User: The target is mitotic-spindle organizing protein 1 from Plasmodiidae: MAEKEAKKEAIEIIYEISNILNVNLDKETIVILIQLCEYGVSPKVLSHIIIQLKKEKQKFLQNLSNNMGNLKQGNT

The starting binder is a 116-residue nanobody: QLQLVESGGGLVQAGGSLRLSCTASGSTSLMGWFRQGPGKEREFVAYISRSTGSTYYADSVKGRFTISRDNAKNTLYLQMNSLKSEDTAVYYCAAIYPPGGYSLVWGKGTRVTVSS

The predicted pose of the binder on its target:
Amino acid sequence: MAEKEAKKEAIEIIYEISNILNVNLDKETIVILIQLCEYGVSPKVLSHIIIQLKKEKQKFLQNLSNNMGNLKQGNT
Amino acid sequence: QLQLVESGGGLVQAGGSLRLSCTASGSTSLMGWFRQGPGKEREFVAYISRSTGSTYYADSVKGRFTISRDNAKNTLYLQMNSLKSEDTAVYYCAAIYPPGGYSLVWGKGTRVTVSS
């Protein structure tokens, strides 16, 4: 049916983007990207979204690491 | 729980302008605009990158619509100029919500009706 074909196209687009960007995408991210693709978000915009999502996760992990370091040094 | 509240919709004559706003109840990773016209599926309108401020538009609105963001207010805007009857739709604000896992969150929508 049309929905099944549209989802197959979205999966193929996301697969091509992940290969080009050399990234591993988790399941939750793939579900979101499929939805965006079905609503007409272009592959160029999807790649920018993927990059931004990875940056936000990296900032979160860095902040957690800094806070743990501060706690270990909390003798001040 | 993240909440998105759209405002600014209404009735406007073709060729007119309208400005939509979307306020988020908390910080979000991504925000964009989508719309659903009568008898149509929801479709992408515009996206703005939070970190770079780069903007992206559907071809049908390019040159007429401008997306912008006020990070201090957690507010997303859509300036719509040169409106056409084809722009009649419910406009939705969407966001991707951290932390813990990404979820696609939608507002309730704001109706825009463009009369000829």
């Amino acid at each position: 049916m049309a929905e099944k074909e549209a989802k197959k196209e979205a999966i193929e687009i996301i697969y091509e983007i992940s290969n080009i960007l050399n990234v591993n995408l988790d399941k939750e991210t793939i579900v979101i990207l499929i939805q965006l693709c079905e609503y007409g978000v272009s592959p160029k915009v999807l790649s920018h979204i993927i990059i931004q999502l990875k940056k936000e996760k990296q900032k979160f992990l860095q902040n957690l690491s800094n806070n743990m370091g501060n706690l270990k040094q909390g003798n001040t | 729980q993240l909440q998105l509240v759209e405002s600014g919709g209404g009735l406007v004559q073709a060729g007119g302008s309208l400005r939509l706003s979307c306020t988020a109840s908390g910080s979000t990773s991504l925000m964009g605009w989508f719309r659903q016209g009568p008898g149509k599926e929801r479709e992408f309108v515009a996206y703005i990158s939070r970190s770079t401020g780069s903007t992206y538009y559907a071809d049908s609105v390019k040159g007429r619509f401008t997306i912008s963001r006020d990070n201090a207010k957690n507010t997303l805007y859509l300036q719509m100029n040169s409106l056409k009857s084809e722009d009649t739709a419910v406009y939705y604000c969407a966001a991707i919500y951290p932390p813990g896992g990404y979820s696609l969150v939608w507002g309730k929508g704001t109706r825009v009706t463009v009369s000829s």

How does it sit?

Reply: It lies against a mostly helical surface. Binder Phe34, Arg42, Phe44 and Trp106 gather around target Tyr39 and Val41, while binder Leu30, Tyr47, Tyr56 and Ile96 cover a hydrophobic stretch including target Val45, Ile49 and Leu53. Numbering is sequential along each chain, not an antibody scheme. Every structure and binding outcome here is computed rather than measured.

User: Round 1 is S49N+L104D. Binder Ser49 grazes target Gln52, and Leu104 rests on target Gln35 and Leu36. Does the variant show enhanced affinity over the start?

Reply: No, predicted affinity is diminished, so the start remains the incumbent, our best design so far. No reliable pose emerges, though a charge beside target Leu36 is plausibly costly.

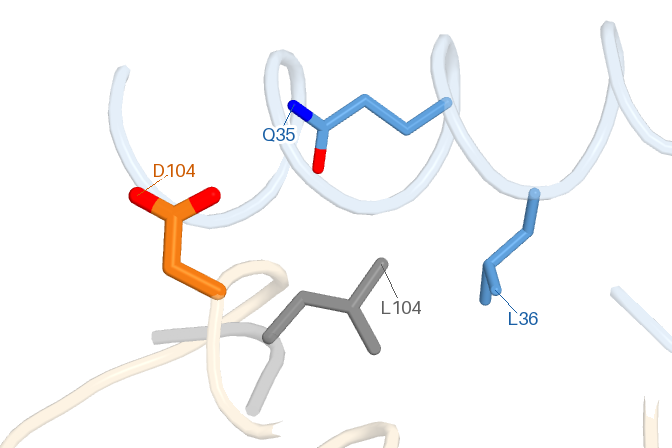
L104D is overlaid on the earlier pose near target Gln35 and Leu36, with the old side chain gray, the new orange and target residues blue. The close-ups each come from a single predicted structure, whose polar contacts are dashed; the discussion ignores those that don't recur across predictions.

User: Round 2 is S29N+Y47L+S51T. Binder Ser29 skims target Leu53 and Glu56, Tyr47 covers target Val45 and Ile49, and Ser51 has no steady partner. Might this bind more poorly?

Reply: No; binding should be similar, so the incumbent stays. Asn29 hydrogen-bonds to target Glu56 and Thr51 makes glancing contacts, but Leu47 loses target Val45, and packing thins elsewhere. Gains and losses may cancel.

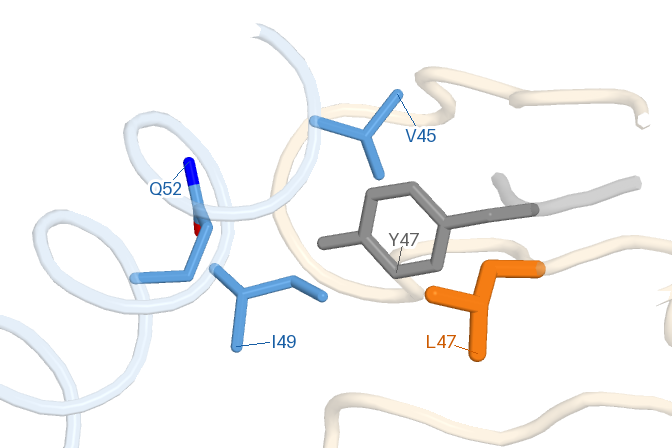
Y47L is shown with target Val45, Ile49 and Gln52.

User: Round 3 is L30I+S49Y+S103D. Binder Leu30 meets target Ile49, Gln52 and Leu53, while the serines brush target Gln52 and Ile32, respectively. Tighter, looser or the same?

Reply: Looser, by prediction. Without a dependable pose, contacts cannot explain why.

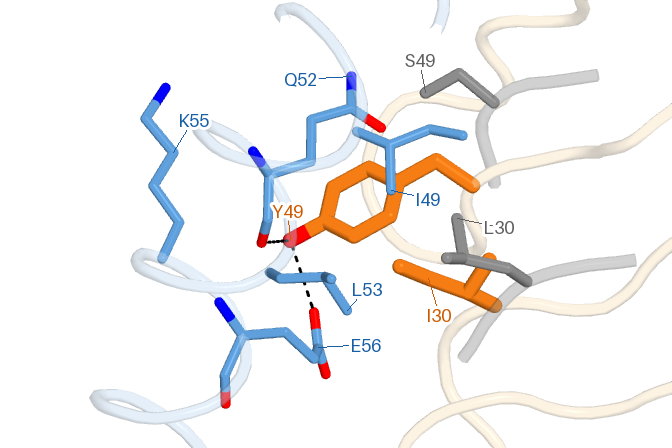
S49Y and L30I appear near target Ile49, Gln52 and Leu53.

User: Round 4 is S29V+P99L. Binder Ser29 only skims the target, and Pro99 makes no lasting contact. Does the pair favor binding or disfavor it?

Reply: Neither, the predictions suggest, and it is set aside. Val29 packs against target Leu53 and Glu56, and Leu99 reaches target Phe60. However, binder Leu30 loses target Gln52 and Leu53, perhaps offsetting that.

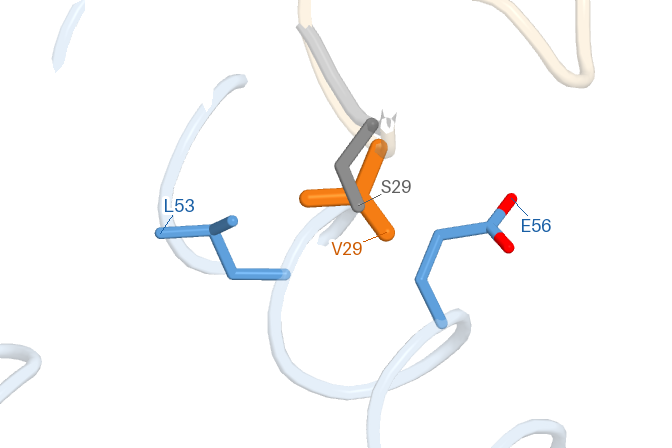
S29V is shown beside target Leu53 and Glu56.

User: Round 5 is R50T+P98F+Y102F. Binder Arg50 grazes target Glu56, Pro98 has no steady partner, and Tyr102 lies on target Ile32. Is this a gain or a loss?

Reply: A predicted gain, and the new incumbent. Phe98 meets target Lys57 and Phe60, Phe102 shifts to target Leu53 and Glu56, and Thr50 holds nothing steadily. Aromatic packing along this helix probably helps, though no mutation is isolated.

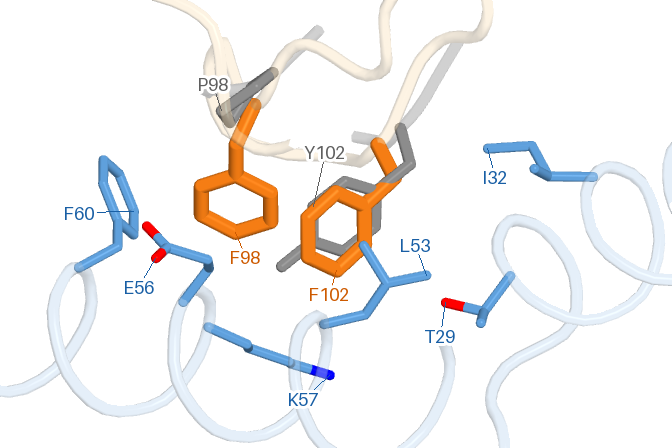
Y102F and P98F appear with target Ile32, Leu53, Glu56, Lys57 and Phe60.

User: Round 6 is L30S, replacing the leucine against target Ile49, Gln52 and Leu53. Would you keep it or drop it?

Reply: Either way; computed binding hardly shifts, so Leu30 stays. Ser30 merely brushes target Gln52, and binder Phe102 loses target Glu56. The leucine's packing appears dispensable here.

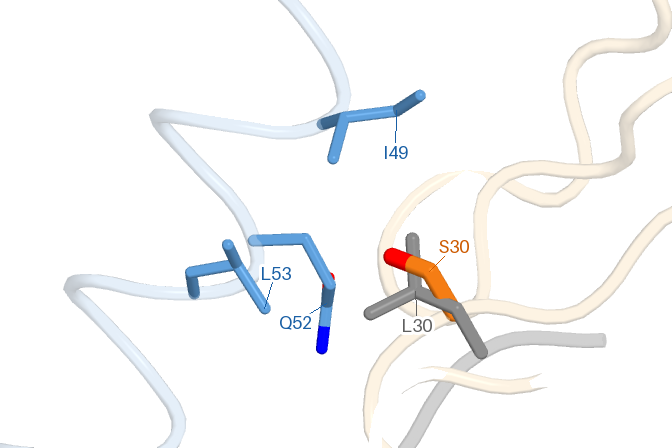
L30S is shown with target Ile49, Gln52 and Leu53.

User: Round 7 is Y47N+S51L. Binder Tyr47 covers target Val45 and Ile49, and Ser51 skims target Gln52 and Glu56. Is affinity enhanced over the incumbent?

Reply: No, it is predicted to fall. Leu51 lies against target Gln52 and Lys55, but Asn47 scarcely reaches the tyrosine's partners. Since the Leu47 variant holds level, position 47 probably needs hydrophobic bulk.

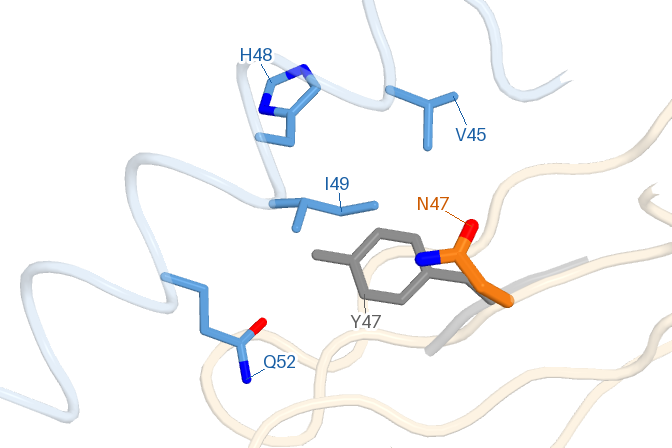
Y47N appears near target Val45, His48 and Ile49.

User: Round 8 is S29V+L30V. Binder Ser29 now rests on target Glu56, and Leu30 on target Ile49, Gln52 and Leu53. Might binding be poorer?

Reply: No; it should bind better, and both mutations carry forward. Val29 covers target Leu53 and Glu56, while Val30 keeps target Ile49. Val29 comes with no net gain in round 4, so it may benefit from a smaller neighbor, though other positions differ too.

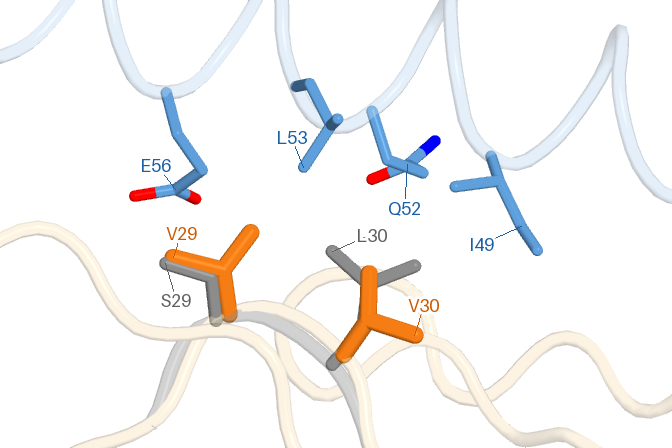
L30V and S29V are shown with target Ile49, Gln52, Leu53 and Glu56.

User: Round 9 is S49T+Y56S. Binder Ser49 hydrogen-bonds to target Gln52, while Tyr56 lies over target Val45 and His48, hydrogen-bonding to the latter. Tighter, looser or the same?

Reply: Looser, as modelled. Thr49 keeps contact without the bond, and Ser56 only grazes target Val45. Losing both bonds and the ring probably hurts, and binder Glu41 also nears the like-charged target Glu3.

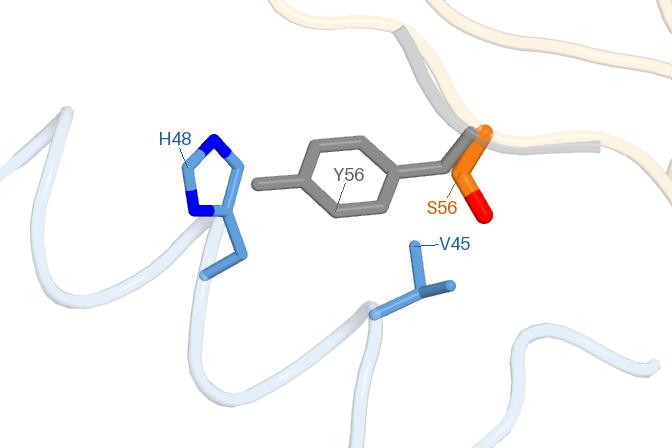
Y56S appears beside target Val45 and His48.

User: Round 10 is Y56F+F102A, changing that same tyrosine and the ring against target Leu53 and Lys57. Does this favor binding or disfavor it?

Reply: The prediction disfavors it, despite new contacts elsewhere. Phe56 preserves the packing but lacks the hydroxyl for target His48, and Ala102 just skims target Glu28, Thr29 and Ile32. Either loss could be responsible.

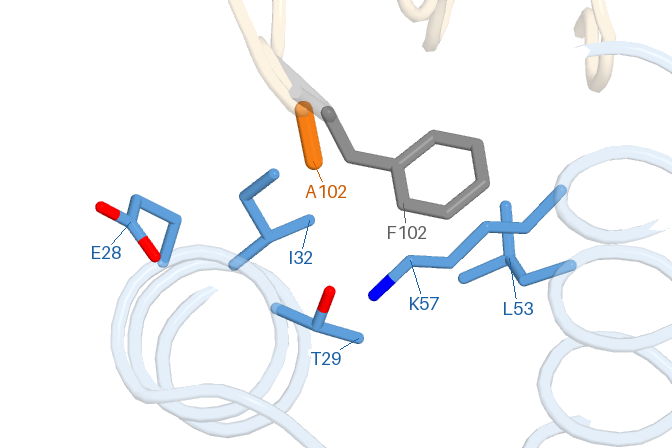
F102A is shown with target Glu28, Thr29, Ile32, Leu53 and Lys57.

User: Round 11 is I96Y+F98W. Binder Ile96 bridges target Ile32 and Leu53, and Phe98 meets target Phe60. A gain or a loss, in your view?

Reply: Seemingly a loss in computed binding. Tyr96 hydrogen-bonds to target Gln52 but leaves Ile32, while Trp98 spreads across target Leu53, Glu56, Lys57 and Phe60. The larger rings may fit less comfortably despite touching more.

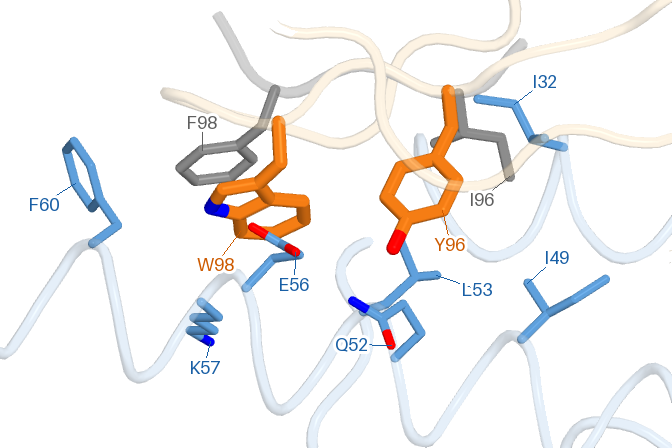
I96Y and F98W appear among target Ile32, Gln52, Leu53 and Phe60.

User: Round 12 is V30L+F102Y+L104M. Binder Val30 touches target Ile49, Phe102 meets target Leu53 and Lys57, and Leu104 now sits on target Ile32. Keep or drop?

Reply: Drop it; predicted binding suffers badly. Yet Leu30 regains target Gln52 and Leu53, Tyr102 hydrogen-bonds to the target backbone at Leu53 and Lys57, and Met104 adds target Leu36. These contacts do not explain the fall, though two mutations reverse changes from earlier gains.

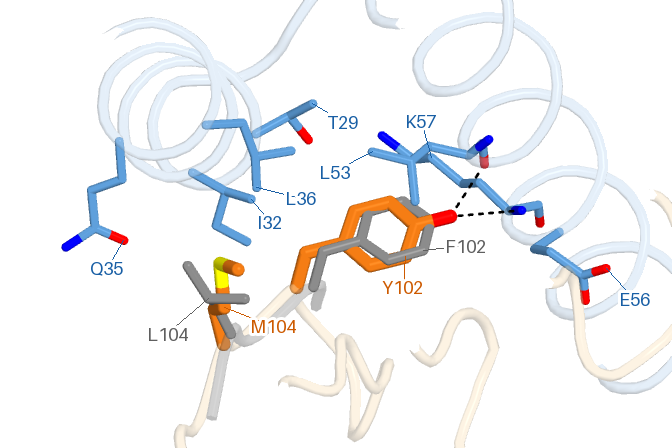
F102Y and L104M are shown with target Ile32, Leu36, Leu53 and Lys57.

User: Round 13 is S51N, replacing a serine now hydrogen-bonded to target Gln52. Does it enhance affinity?

Reply: No, predicted affinity is comparable, and Ser51 stays. Asn51 only brushes target Gln52 and Lys55, suggesting the bond is worth little, perhaps because water can replace it.

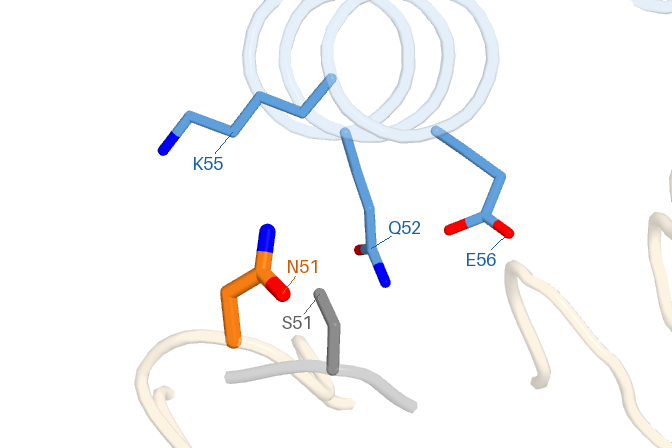
S51N appears near target Gln52, Lys55 and Glu56.

User: Round 14 is V30I+S103G. Binder Val30 rests on target Ile49, and Ser103 grazes target Ile32. Might this bind more poorly?

Reply: Yes, poorer binding is expected. Ile30 trades target Ile49 for Gln52 and Leu53, while Gly103 still grazes target Ile32. Binder Phe34 loses target Leu36, and binder Ser51 its hydrogen bond. Shifted seating or a floppier loop could be the cause.

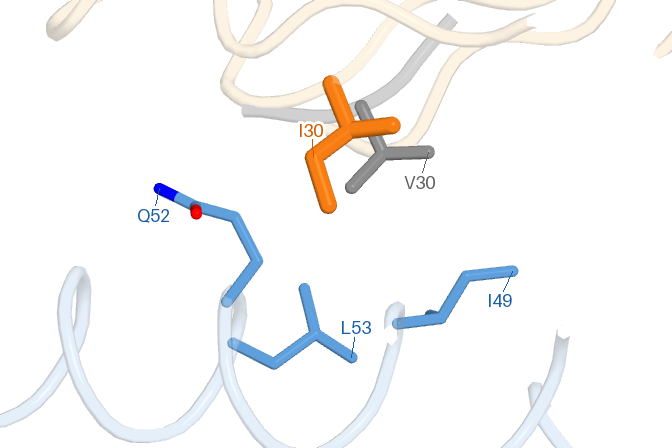
V30I is shown with target Ile49, Gln52 and Leu53.

User: Round 15 is S49T+L104Q. Binder Ser49 hydrogen-bonds to target Gln52, and Leu104 leans on target Ile32. Your verdict: tighter, looser or the same?

Reply: Looser, in the prediction. Gln104 keeps target Ile32 and hydrogen-bonds to target Gln35, but Thr49 again lacks the serine's bond. Binder Tyr47 loses target Val45, and Tyr56 its bond to target His48. Those losses may outweigh the addition.

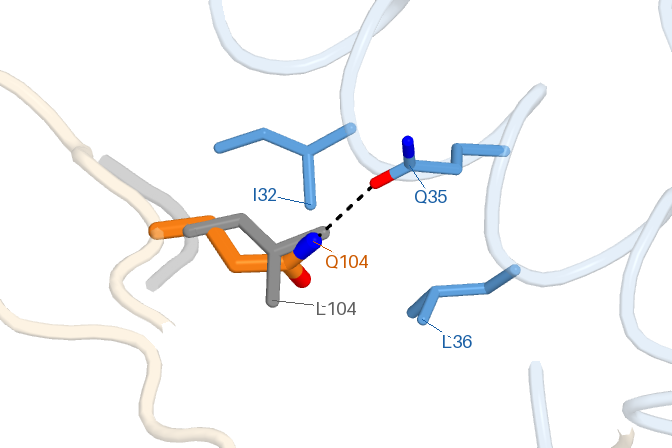
L104Q appears beside target Ile32, Gln35 and Leu36.

User: Round 16 is T50R, at a threonine with no steady target contact. Does it favor binding or disfavor it?

Reply: It favors predicted binding and becomes the incumbent. The restored Arg50 forms a salt bridge with target Glu56, the likely reason for this single mutation's effect. Round 5 may therefore succeed despite R50T.

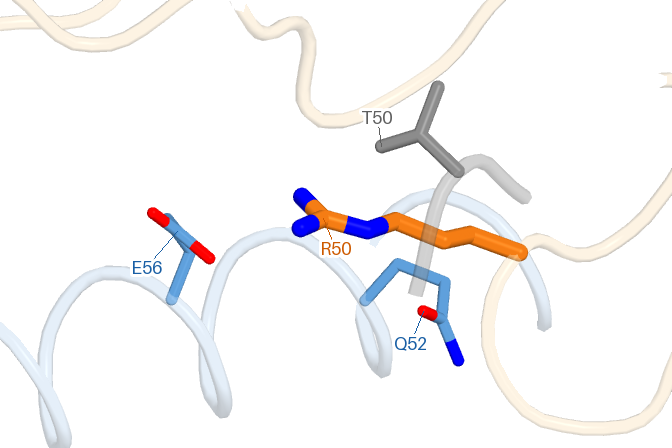
T50R is shown with target Gln52 and Glu56.

User: Round 17 is G100I+S103L. Binder Gly100 has no lasting partner, and Ser103 skims target Ile32. A gain or a loss?

Reply: Seemingly a wash in computed binding, so the incumbent stands. Ile100 finds no partner and Leu103 still only skims, so the added bulk probably goes unused.

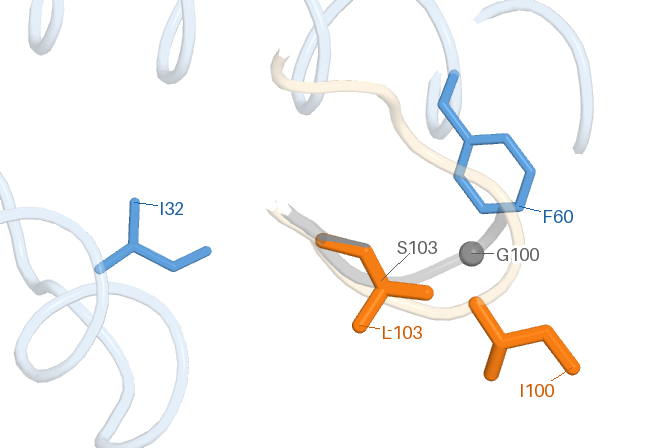
S103L and G100I appear with target Ile32 and Phe60.

User: Round 18 is F98G+F102M. Both rings touch target Glu56 and Lys57, with Phe98 also on target Phe60 and Phe102 on target Leu53. Would you keep it?

Reply: Drop it; modelled binding suffers. Gly98 loses contact, and Met102 retains only target Leu53, which binder Ile96 releases. Binder Pro99 reaches target Phe60, but apparently cannot replace two rings.

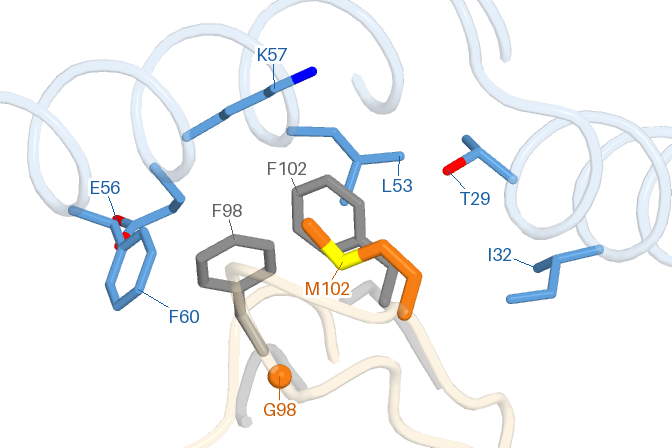
F102M and F98G are shown with target Leu53, Glu56, Lys57 and Phe60.

User: Round 19 is S51G+Y56D+I96V. Binder Ser51 bonds to target Gln52, Tyr56 holds target Val45 and His48, and Ile96 spans target Ile32 and Leu53. Is affinity enhanced?

Reply: No, predicted affinity is greatly diminished. Gly51 loses the bond, Asp56 hydrogen-bonds to target Ser42 but leaves His48, and Val96 misses target Ile32. Since round 13 tolerates losing Ser51's bond, the other two mutations are likelier causes.

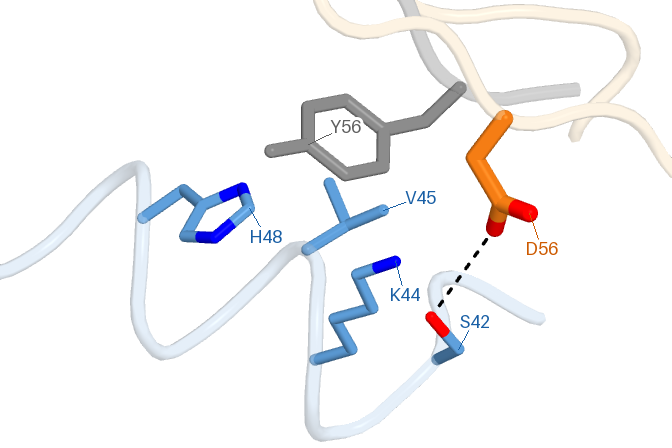
Y56D appears near target Ser42, Lys44, Val45 and His48.

User: Which design is best overall?

Reply: The round 16 incumbent, which differs from the start by S29V+L30V+P98F+Y102F: QLQLVESGGGLVQAGGSLRLSCTASGSTVVMGWFRQGPGKEREFVAYISRSTGSTYYADSVKGRFTISRDNAKNTLYLQMNSLKSEDTAVYYCAAIYFPGGFSLVWGKGTRVTVSS

It is predicted to bind far better than the start, with moderate confidence in the modelled interface.

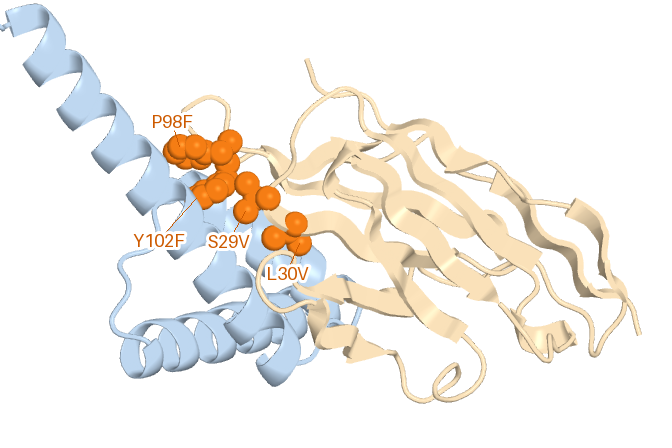
The final complex shows the target in pale blue and the binder in pale orange, with side chains changed from the start as orange spheres.

User: What does this target want from a binder?

Reply: The predictions favor well-fitted hydrophobic cover along its helices. That means phenylalanines at binder 98 and 102 against the target stretch from Leu53 to Phe60, and compact valines at 29 and 30 against target Leu53 and Ile49, each supported as a pair. Arginine at binder 50, opposite target Glu56, is the one individually isolated gain.

They also favor retaining hydrophobic bulk at binder 47, Tyr56 for packing and bonding to target His48, Ser49 near target Gln52, and Ile96 and Leu104 on target Ile32, although this evidence comes from combined mutations. Binder Phe34, Arg42, Phe44 and Trp106 surround target Tyr39 but are untested. Binder positions 51, 100 and 103 tolerate some change.

The predictions argue against small or charged replacements for the contacting rings, polar residues at binder 104, and enlarging 96 and 98 together. Extra contacts alone are a poor guide, since several variants touch more of the target yet are expected to bind less well.